The target is the acyl-CoA thioester hydrolase YciA from Bacteria, an enzyme of the family that cuts the thioester bond of acyl-CoA molecules. No experiment informs what follows: the structures and the binding effects are all computational predictions, and whether any of these designs really binds is unknown.

Target sequence: MTDANTIHPRGTMILRTLAMPADTNPNGDIFGGWIMAQMDIAGGIMAKEIATGRIVTVAVNGMKFIRPVRVGDVVCCYGEVVKVGKTSITLHLQVWIKPLWQSSDTALRWQVTEADFTYVAIDDNGNKCLLEIAADIHLPPAGAS

The binder is a minibinder of 88 residues.

Starting design: SESPLVEAFRVLERAARSDPSLPRYRERFENPGGDYVEVELVHLDVSDPERNRGILRVTTRDRISTLTFVIEGGRIVDLTEREEPRPR

The two are predicted to dock like this:
């Protein structure tokens, strides 16, 4: 009963991937580096829908690994915008799994990872520059700039 | 072709296996069914691809440790640990 507030992912689904054998350690667990890569890809997709120029990941904050991922899990990455600054976008990303190999009685998704990813706009020389936002993007209210 | 963020995290995973300064993090990566260990990557800054900086928080049954580290050349080159009493 104490987990009822965590049965729903935060944000929208960006990326859905099947965990494959090539992504495991010798014990069949998916490497944390693979999970990080899925989050970075998903976050980049969402950030590029907001920004019209080049962006790069510059930092991750508060990354927590809550549960292991196993081969055969359907890995879903969800994201939402936390902050849009003058040169940066911060997204909250969550990774949830749907275990394909487990009982149908447990058809719920489980959260395995979350973190905040920060992207900055860059120019052609790789230097930080002002963020260009698409005209029709709905954003949360800006925080302290 | 991996992003700097993924490569920096993989340096942390490898270091956790072999670096005696990170004993509780080692248990999470090498022996997942063993002792209780929770690892949080509090912050990882990869804006400088030649010098990544970060903070890990490692929580065990008995204590909480905050580790500040720098990665250069694919290795941890600076590591500082601060322990806290575990909250009841």
């Amino acid at each position: 009963m104490t987990d009822a507030n965590t049965i729903h992912p935060r944000g929208t689904m960006i990326l859905r991937t099947l965990a494959m054998p090539a992504d495991t350690n010798p014990n069949g667990d998916i490497f944390g580096g693979w999970i990080m890569a899925q989050m970075d890809i998903a976050g980049g997709i969402m950030a590029k829908e907001i920004a019209t120029g080049r962006i790069v990941t510059v930092a991750v904050n508060g990354m927590k690994f809550i549960r292991p991922v196993r081969v055969g899990d359907v890995v879903c990455c969800y994201g939402e915008v936390v902050k849009v600054g003058k040169t940066s976008i911060t997204l909250h990303l969550q990774v949830w799994i749907k275990p394909l190999w487990q009982s149908s009685d447990t058809a719920l998704r489980w959260q395995v990872t979350e973190a905040d990813f920060t992207y900055v706009a860059i120019d052609d020389n790789g230097n930080k520059c002002l963020l260009e936002i698409a005209a029709d993007i709905h954003l949360p209210p800006a925080g302290a700039s | 072709s991996e992003s700097p963020l993924v490569e920096a995290f993989r340096v942390l995973e490898r270091a956790a296996r072999s670096d005696p300064s990170l004993p509780r993090y080692r248990e999470r990566f090498e022996n997942p069914g063993g002792d209780y260990v929770e690892v949080e990557l509090v912050h990882l800054d990869v804006s400088d691809p030649e010098r990544n900086r970060g903070i890990l928080r490692v929580t065990t049954r008995d204590r909480i440790s905050t580790l500040t580290f720098v990665i250069e050349g694919g290795r941890i080159v600076d590591l500082t640990e601060r322990e806290e009493p575990r909250p009841r």

It sits on the target with two elements. The first is its opening helix. There Leu5 packs on the target's Met36, Val60 and Phe117, Val6 on Ala37, and Phe9 on Gly32, Gly33, Met36 and Phe65. Glu13, further along, uses its side chain to hydrogen-bond the backbone of Gly32 and Gly33. Just before the helix, Ser3 hydrogen-bonds Asp40.

The second is the binder's first strand, which lies along a target strand. Leu41, Val42 and Leu44 make backbone hydrogen bonds with target residues between Val60 and Met63, and Val46 and Ser47, in the loop that follows, do the same with Val58. Glu40 packs on Gly62 and Lys64, and His43 hydrogen-bonds Asn61.

### Trial 1: S3Y, V6M and F9W

The thing to know about S3Y, V6M and F9W together is that they are predicted to weaken the interaction with the target, and by a large margin. The working design stays as it was.

All three positions are in contact before the change: Ser3 with Asp40, Val6 with Ala37, and Phe9 with Gly32, Gly33, Met36 and Phe65. Afterward, the model cannot place Tyr3, Met6 or Trp9 with any confidence, so there are no new contacts to read. Each new side chain is larger than the old one, and the added bulk may be more than this surface accommodates. The trial can't say which change matters most.

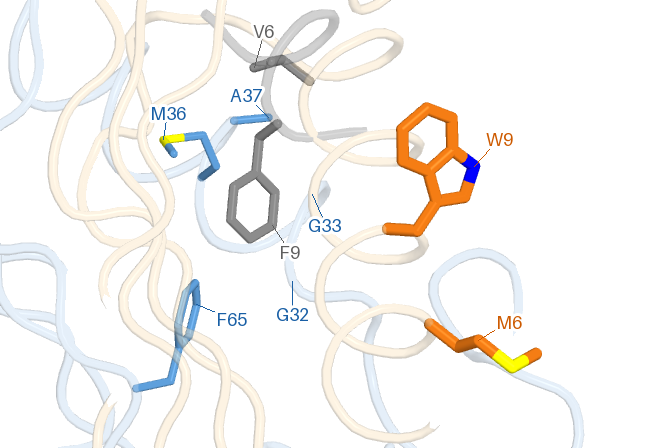
The F9W and V6M changes laid onto the earlier pose, old side chains gray and new ones orange, with the target's Gly32, Gly33, Met36, Ala37 and Phe65 in blue. Each close-up shows one of several predicted models, with close polar atoms joined by dashes; a bond that most other predictions lack is treated as absent in the text.

### Trial 2: E13K and R17M

Benchmarked against the working design, the variant with E13K and R17M ranks far lower for predicted binding, so it is not carried forward.

Glu13 hydrogen-bonds the backbone of the target's Gly32 and Gly33 and also packs on Gly32. Arg17, one helical turn later, only grazes Phe31. Neither replacement gets a trustworthy position in the model. E13K swaps a negative charge for a positive one at the better connected of the two sites, which is a plausible source of the trouble, though R17M came along with it.

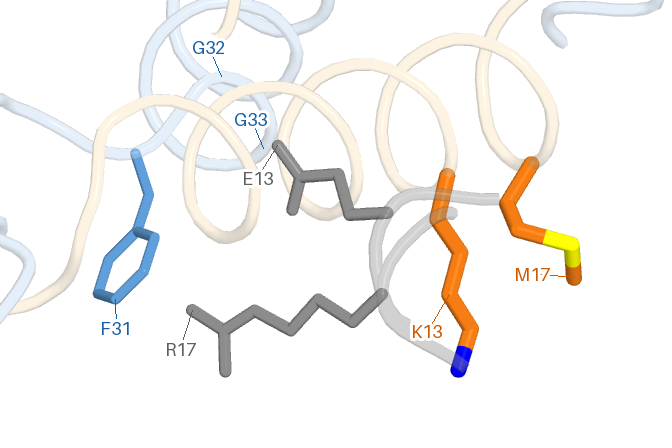
E13K and R17M laid onto the earlier pose, near the target's Phe31, Gly32 and Gly33.

### Trial 3: S3P and V46D

On the matter of S3P and V46D, predicted binding suffers badly. The working design is unchanged.

Ser3 gives up its place beside Asp40, where it makes a hydrogen bond. Val46 sits in the loop after the first strand, packing on the target's Val58 and pairing with it backbone to backbone. The model has no reliable placement for Pro3 or Asp46. One likely factor is that aspartate puts a charge where a greasy side chain had rested against another valine. Proline also lacks the hydroxyl that serine offers, and the two effects can't be separated here.

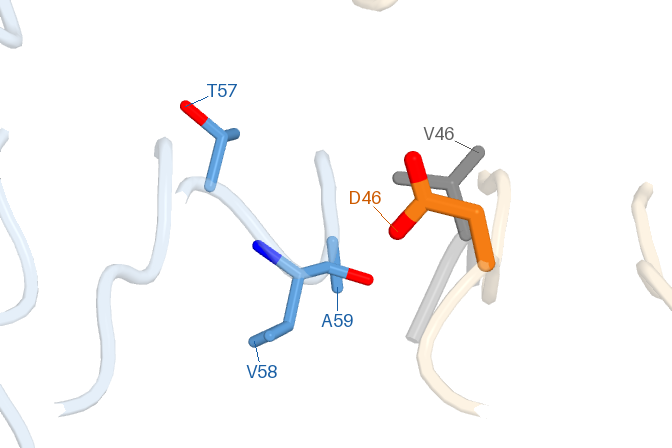
V46D laid onto the earlier pose, beside the target's Thr57, Val58 and Ala59.

### Trial 4: F29L and R86K

The variant with F29L and R86K has been scored against the working design, and its predicted binding is judged better. It becomes the new working design.

Neither position has a steady target contact, before or after. Residue 29 is in the binder's second helix and residue 86 in a loop near the end of the chain. Both changes are conservative: one greasy side chain for another, one positive charge for another. What does change is the pose, which shifts, and Arg10 on the first helix now packs on the target's Gly33. The gain may come through that shift, but the contacts don't show which change is responsible.

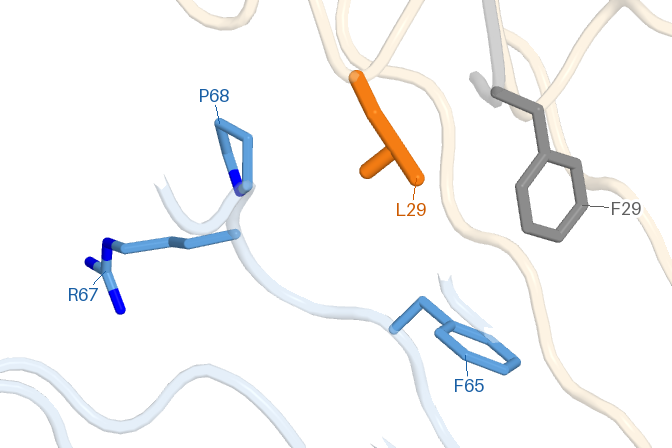
F29L with the old binder laid onto the new pose, near the target's Phe65, Arg67 and Pro68.

### Trial 5: R28A, H43S and S47T

Honestly, the mutant with R28A, H43S and S47T looks like an improvement in the predictions. It replaces the working design.

Arg28, in the second helix, touches nothing on the target, and neither does Ala28. On the first strand, His43 loses its hydrogen bond to Asn61, and the smaller Ser43 only brushes Val60 and Asn61. Ser47 had packed on Val58, while Thr47 makes just light contact there. By count of contacts this should be a loss, so the contacts don't explain the result. It does suggest that the histidine's hydrogen bond is not essential.

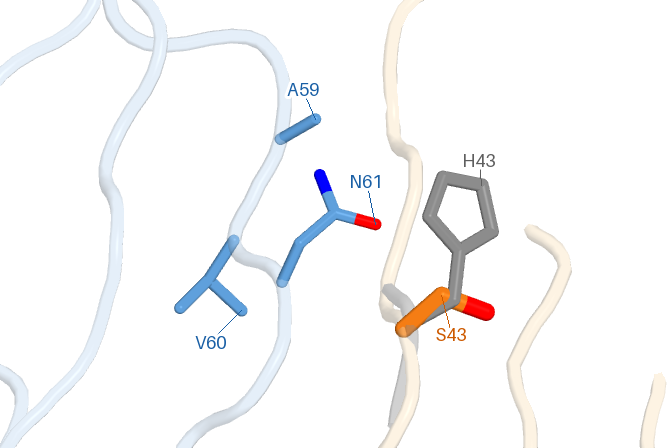
H43S on the binder's first strand, facing the target's Ala59, Val60 and Asn61.

### Trial 6: V46A and N52A

The thing to know about V46A and N52A is that, as predicted, they leave the interaction with the target about where it was. The working design stays.

Val46 packs on Val58 and hydrogen-bonds it through the backbone. Ala46 gives up the packing and keeps the backbone bond, which doesn't depend on the side chain. Thr47 next door gains a backbone bond to Val58 as well. Asn52, in the second strand, has no steady target contact in either form. Keeping the backbone pairing may be enough to offset the smaller side chain.

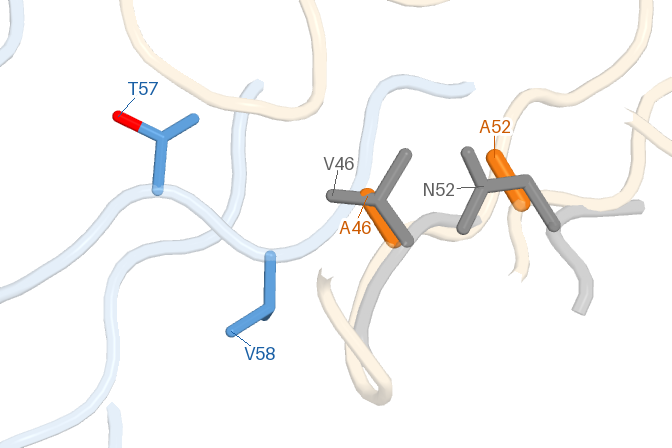
V46A and N52A, with the target's Thr57 and Val58.

### Trial 7: E40D, L41V and V42S

Benchmarked against the working design, the variant with E40D, L41V and V42S ranks lower for predicted binding and is set aside.

These are three neighbors on the pairing strand, and the pose shifts when they change. Glu40 had packed on Gly62 and Lys64; Asp40 hydrogen-bonds Asn61 and the backbone of Gly62 instead. Val41 pairs with Val60 rather than with Gly62 and Met63, and packs on Met36 and Val60. Ser42 loses its backbone bond to Gly62 and packs on Ala59. Elsewhere, Leu5 gives up Met36, Val60 and Phe117, keeping company with Val58 instead. Losing that greasy contact is a reasonable suspect, but no single change can be blamed.

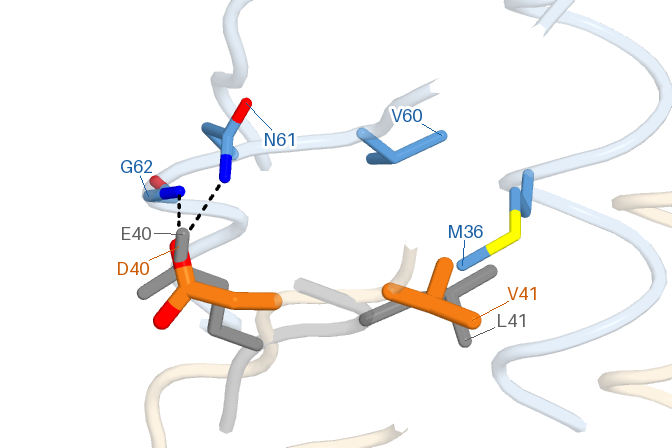
L41V and E40D with the old binder laid onto the new pose, around the target's Met36, Val60, Asn61 and Gly62.

### Trial 8: F9Y and R10S

On the matter of F9Y and R10S, predicted binding is essentially unaffected, and the working design is kept.

Phe9 packs on Gly32, Gly33, Met36 and Phe65. Tyr9 holds on to all of these but Phe65. Arg10 had packed on Gly33, and Ser10 reaches nothing steadily. Glu13 also loses its hydrogen bond to the backbone of Gly32, and Pro32 its packing on Pro68, while Thr47 gains a backbone bond to Val58. Tyrosine keeps the aromatic ring, which probably helps it stand in for phenylalanine. The contact made by Arg10 looks dispensable.

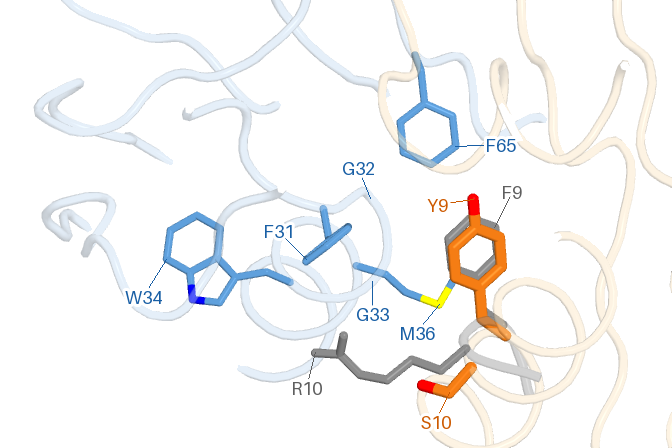
F9Y and R10S on the binder's first helix, over the target's Phe31, Gly32, Gly33, Trp34, Met36 and Phe65.

### Trial 9: E2L and L44K

The variant with E2L and L44K has been scored against the working design, and its predicted binding is judged far worse. Nothing is carried forward.

Leu2 does gain something, packing on Ala37 where Glu2 only skimmed it. Leu44 had a backbone hydrogen bond with Val60, in the middle of the paired strands; Lys44 has no steady target contact at all. The pose shifts, and Leu5 again loses Met36, Val60 and Phe117. A charged lysine is a poor chemical match for the greasy leucine it replaces, which may be what disturbs the strand.

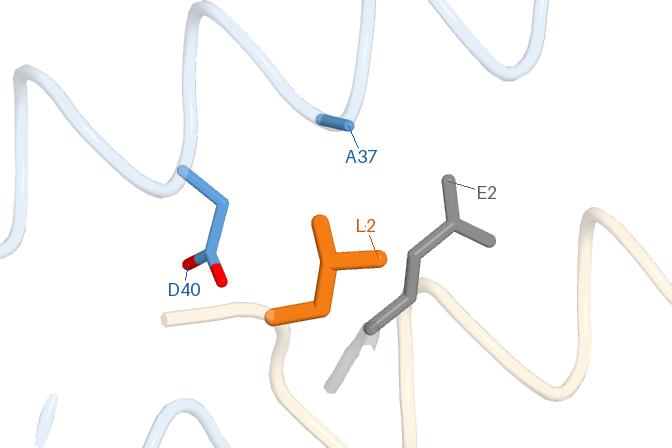
E2L near the start of the binder, with the target's Ala37 and Asp40.

### Trial 10: A16L, V46A and L79K

Honestly, the mutant with A16L, V46A and L79K looks like a wash in the predictions. The working design stays in place.

Residues 16 and 79 have no steady target contact before or after, so V46A is the only change at the interface. As before, Ala46 drops the packing on Val58 and keeps the backbone hydrogen bond. Pro4 now packs on Val56, while Leu41 loses its backbone bond to Gly62. The retained backbone bond again offers a likely reason that so little changes.

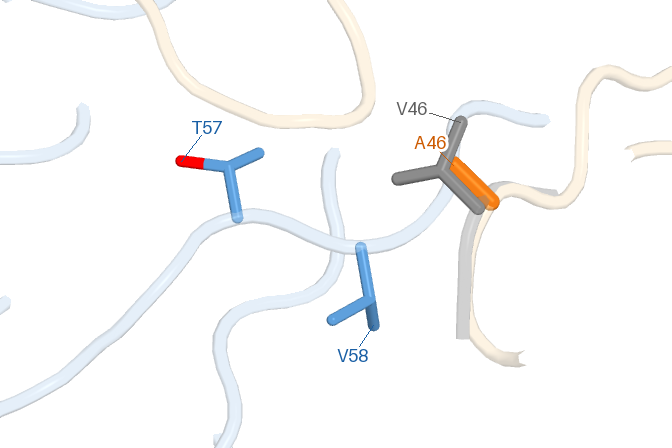
V46A beside the target's Thr57 and Val58.

### Trial 11: E40P and V46A

The thing to know about E40P and V46A is that the pair is predicted to weaken the interaction with the target severely. The working design is unchanged.

Glu40 packs on Gly62 and Lys64, but Pro40 just grazes Met63. Val39, beside it, loses its backbone hydrogen bond with Phe65, and Pro32 no longer packs on Pro68. Ala46 keeps its usual backbone bond to Val58. Since V46A made little difference in other company, suspicion falls on E40P. Proline has neither glutamate's charge nor a backbone N-H to offer a neighboring strand.

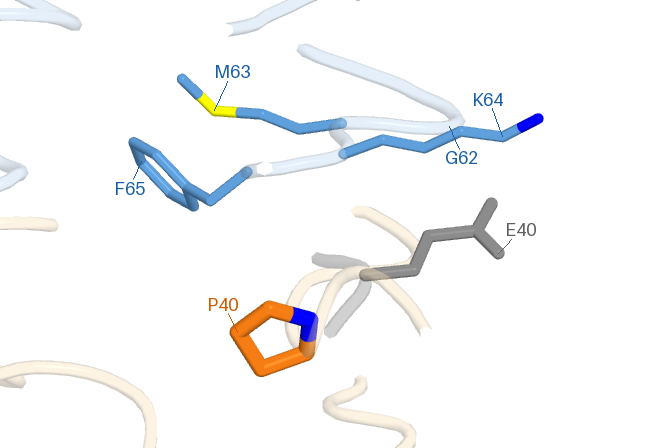
E40P on the binder's first strand, near the target's Gly62, Met63, Lys64 and Phe65.

### Trial 12: V11T, S18E and V46A

Benchmarked against the working design, the variant with V11T, S18E and V46A ranks about equally for predicted binding, and it is not adopted.

Residues 11 and 18 lie on the first helix but have no steady target contact in either form. Ala46 behaves as it did before, losing the packing on Val58 and keeping the backbone bond. Thr47 adds a backbone bond to the same residue, and Pro32 loses Pro68. With the backbone pairing intact, the lost side-chain contact seems to cost little.

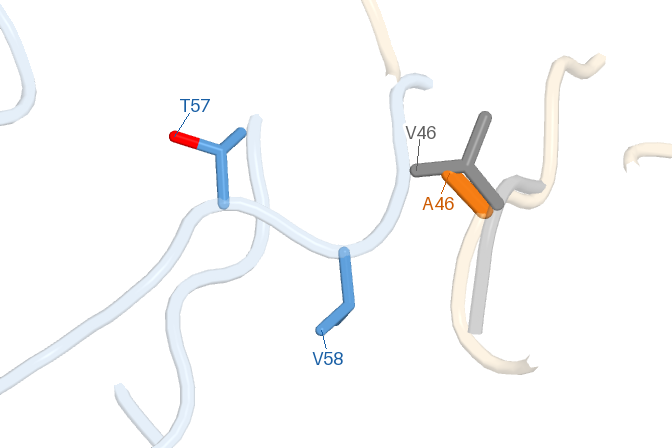
V46A, with the target's Thr57 and Val58.

### Trial 13: F9L and L44F

On the matter of F9L and L44F, predicted binding suffers heavily. The working design remains.

Leu9 still packs on Gly33 and Met36 but loses Gly32 and Phe65. Phe44 keeps the backbone bond to Val60. Around them, Leu5 loses Ala59, Val6 loses Met36 and Arg10 loses Gly33, despite a few gains, including Leu41 packing on Met36. Leucine is greasy but has no aromatic ring, and that may be what the helix misses at position 9. L44F could share the blame.

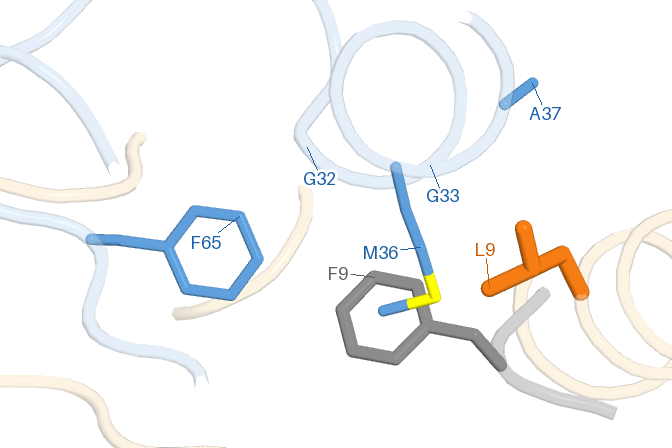
F9L on the binder's first helix, with the target's Gly32, Gly33, Met36, Ala37 and Phe65.

### Trial 14: V46A, E50A and L79K

The variant with V46A, E50A and L79K has been scored against the working design, and its predicted binding is judged equivalent, or close to it. The working design carries on.

Residues 50 and 79 stay clear of the target throughout. Ala46 once more trades packing on Val58 for the backbone bond alone. Small contacts reshuffle: Pro4 packs on Val56, Leu41 packs on Val60 but loses its backbone bond to Gly62, Thr47 pairs with Val58, and Pro32 leaves Pro68. These gains and losses may simply balance.

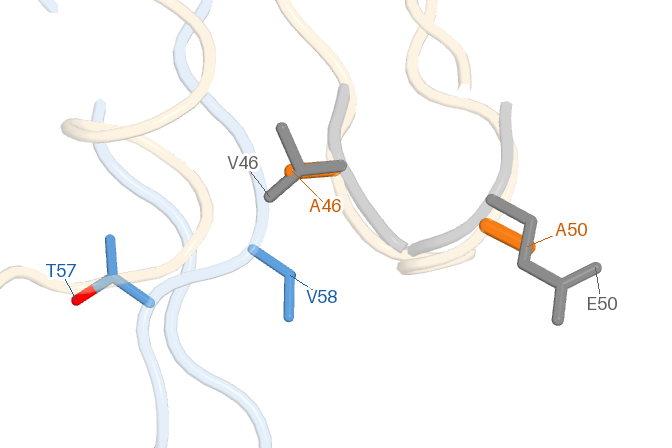
V46A and E50A, by the target's Thr57 and Val58.

### Trial 15: E40T, L44I and T47L

Honestly, the mutant with E40T, L44I and T47L looks like a big step backward in the predictions, and the working design is retained.

Two of the changes add contact: Ile44 keeps the backbone bond to Val60 and also packs on it, and Leu47 packs on Val58 where Thr47 only brushed it. Thr40, however, keeps Gly62 and loses Lys64. Threonine has no charge to set against the target's lysine, which may count for more than the added greasy contact, though the three changes can't be separated.

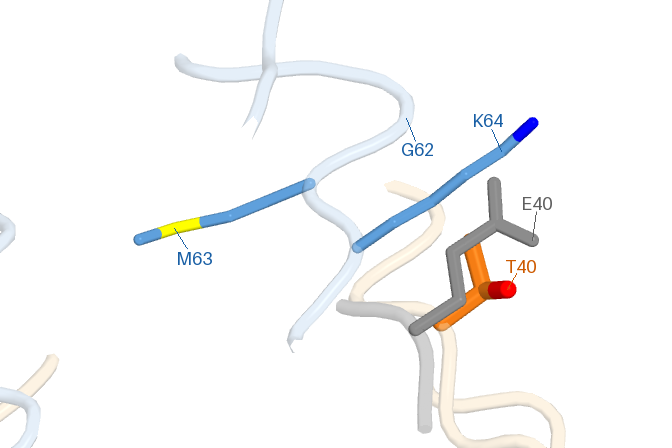
E40T, with the target's Gly62, Met63 and Lys64.

### Trial 16: S3H, P32M and D45W

The thing to know about S3H, P32M and D45W is that together they are predicted to weaken the interaction with the target by a wide margin. They are not carried forward.

His3 keeps the hydrogen bond to Asp40 and packs on Asp40 and Thr57 besides. Met32 still packs on Phe65 but leaves Pro68. Trp45 packs on Ala59, which Asp45 had barely met. On contacts alone this looks respectable, so they don't explain the drop. Loss of the Pro68 contact also appeared in variants that held their own.

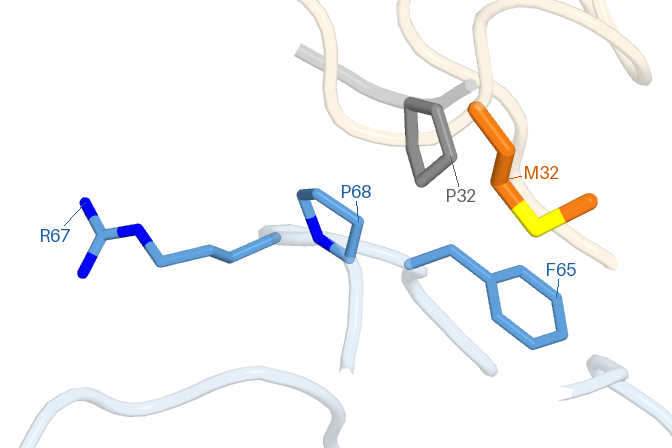
P32M in its loop, with the target's Phe65, Arg67 and Pro68.

### The final design

The best design overall is the one that came out of the fifth trial, carrying F29L, R86K, R28A, H43S and S47T. Its predicted binding is far better than that of the starting design, and its modelled interface is confident.

Final design: SESPLVEAFRVLERAARSDPSLPRYREALENPGGDYVEVELVSLDVTDPERNRGILRVTTRDRISTLTFVIEGGRIVDLTEREEPKPR

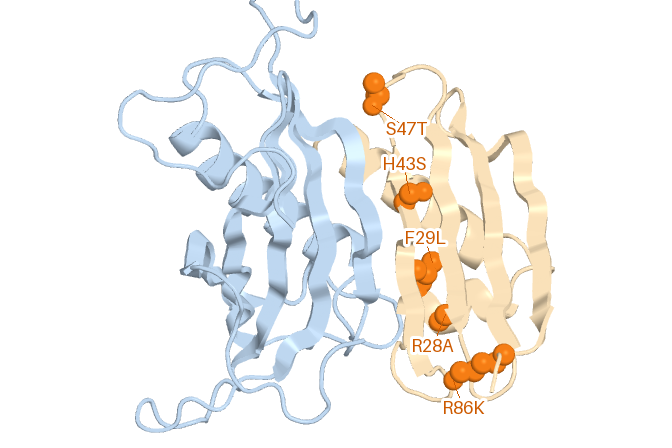
The whole final complex, with the target in pale blue, the binder in pale orange and the side chains that differ from the start as orange spheres.

### What this target wants from a binder

The predictions favor a greasy helix set against the target's Gly32, Gly33, Met36 and Phe65, beside a strand that pairs with its Val58 to Met63 stretch.

On the helix, position 9 favors a phenylalanine, with tyrosine a near equal; leucine and tryptophan both appeared in much weaker variants, though never alone. Leu5 was never changed, but both variants in which it lost Met36, Val60 and Phe117 fell behind. Glutamate is the safer choice at 13, where a lysine came with a large predicted loss.

On the strand, position 40 favors glutamate, near Lys64. Aspartate, threonine and proline all came with losses, and proline has the clearest case against it. Position 44 favors leucine: lysine, phenylalanine and isoleucine each sat in a much weaker variant, always with other changes. Position 46 accepts valine or alanine, because the backbone bond to Val58 survives both, while aspartate is a risk. At position 43, a small serine is compatible with better predicted binding.

Near the start of the chain, serine at position 3 suits Asp40, and no variant that replaced it did well, although none tested it alone. The broader lesson is to protect the strand pairing and the greasy helix contacts first, and not to assume that more contacts mean stronger predicted binding.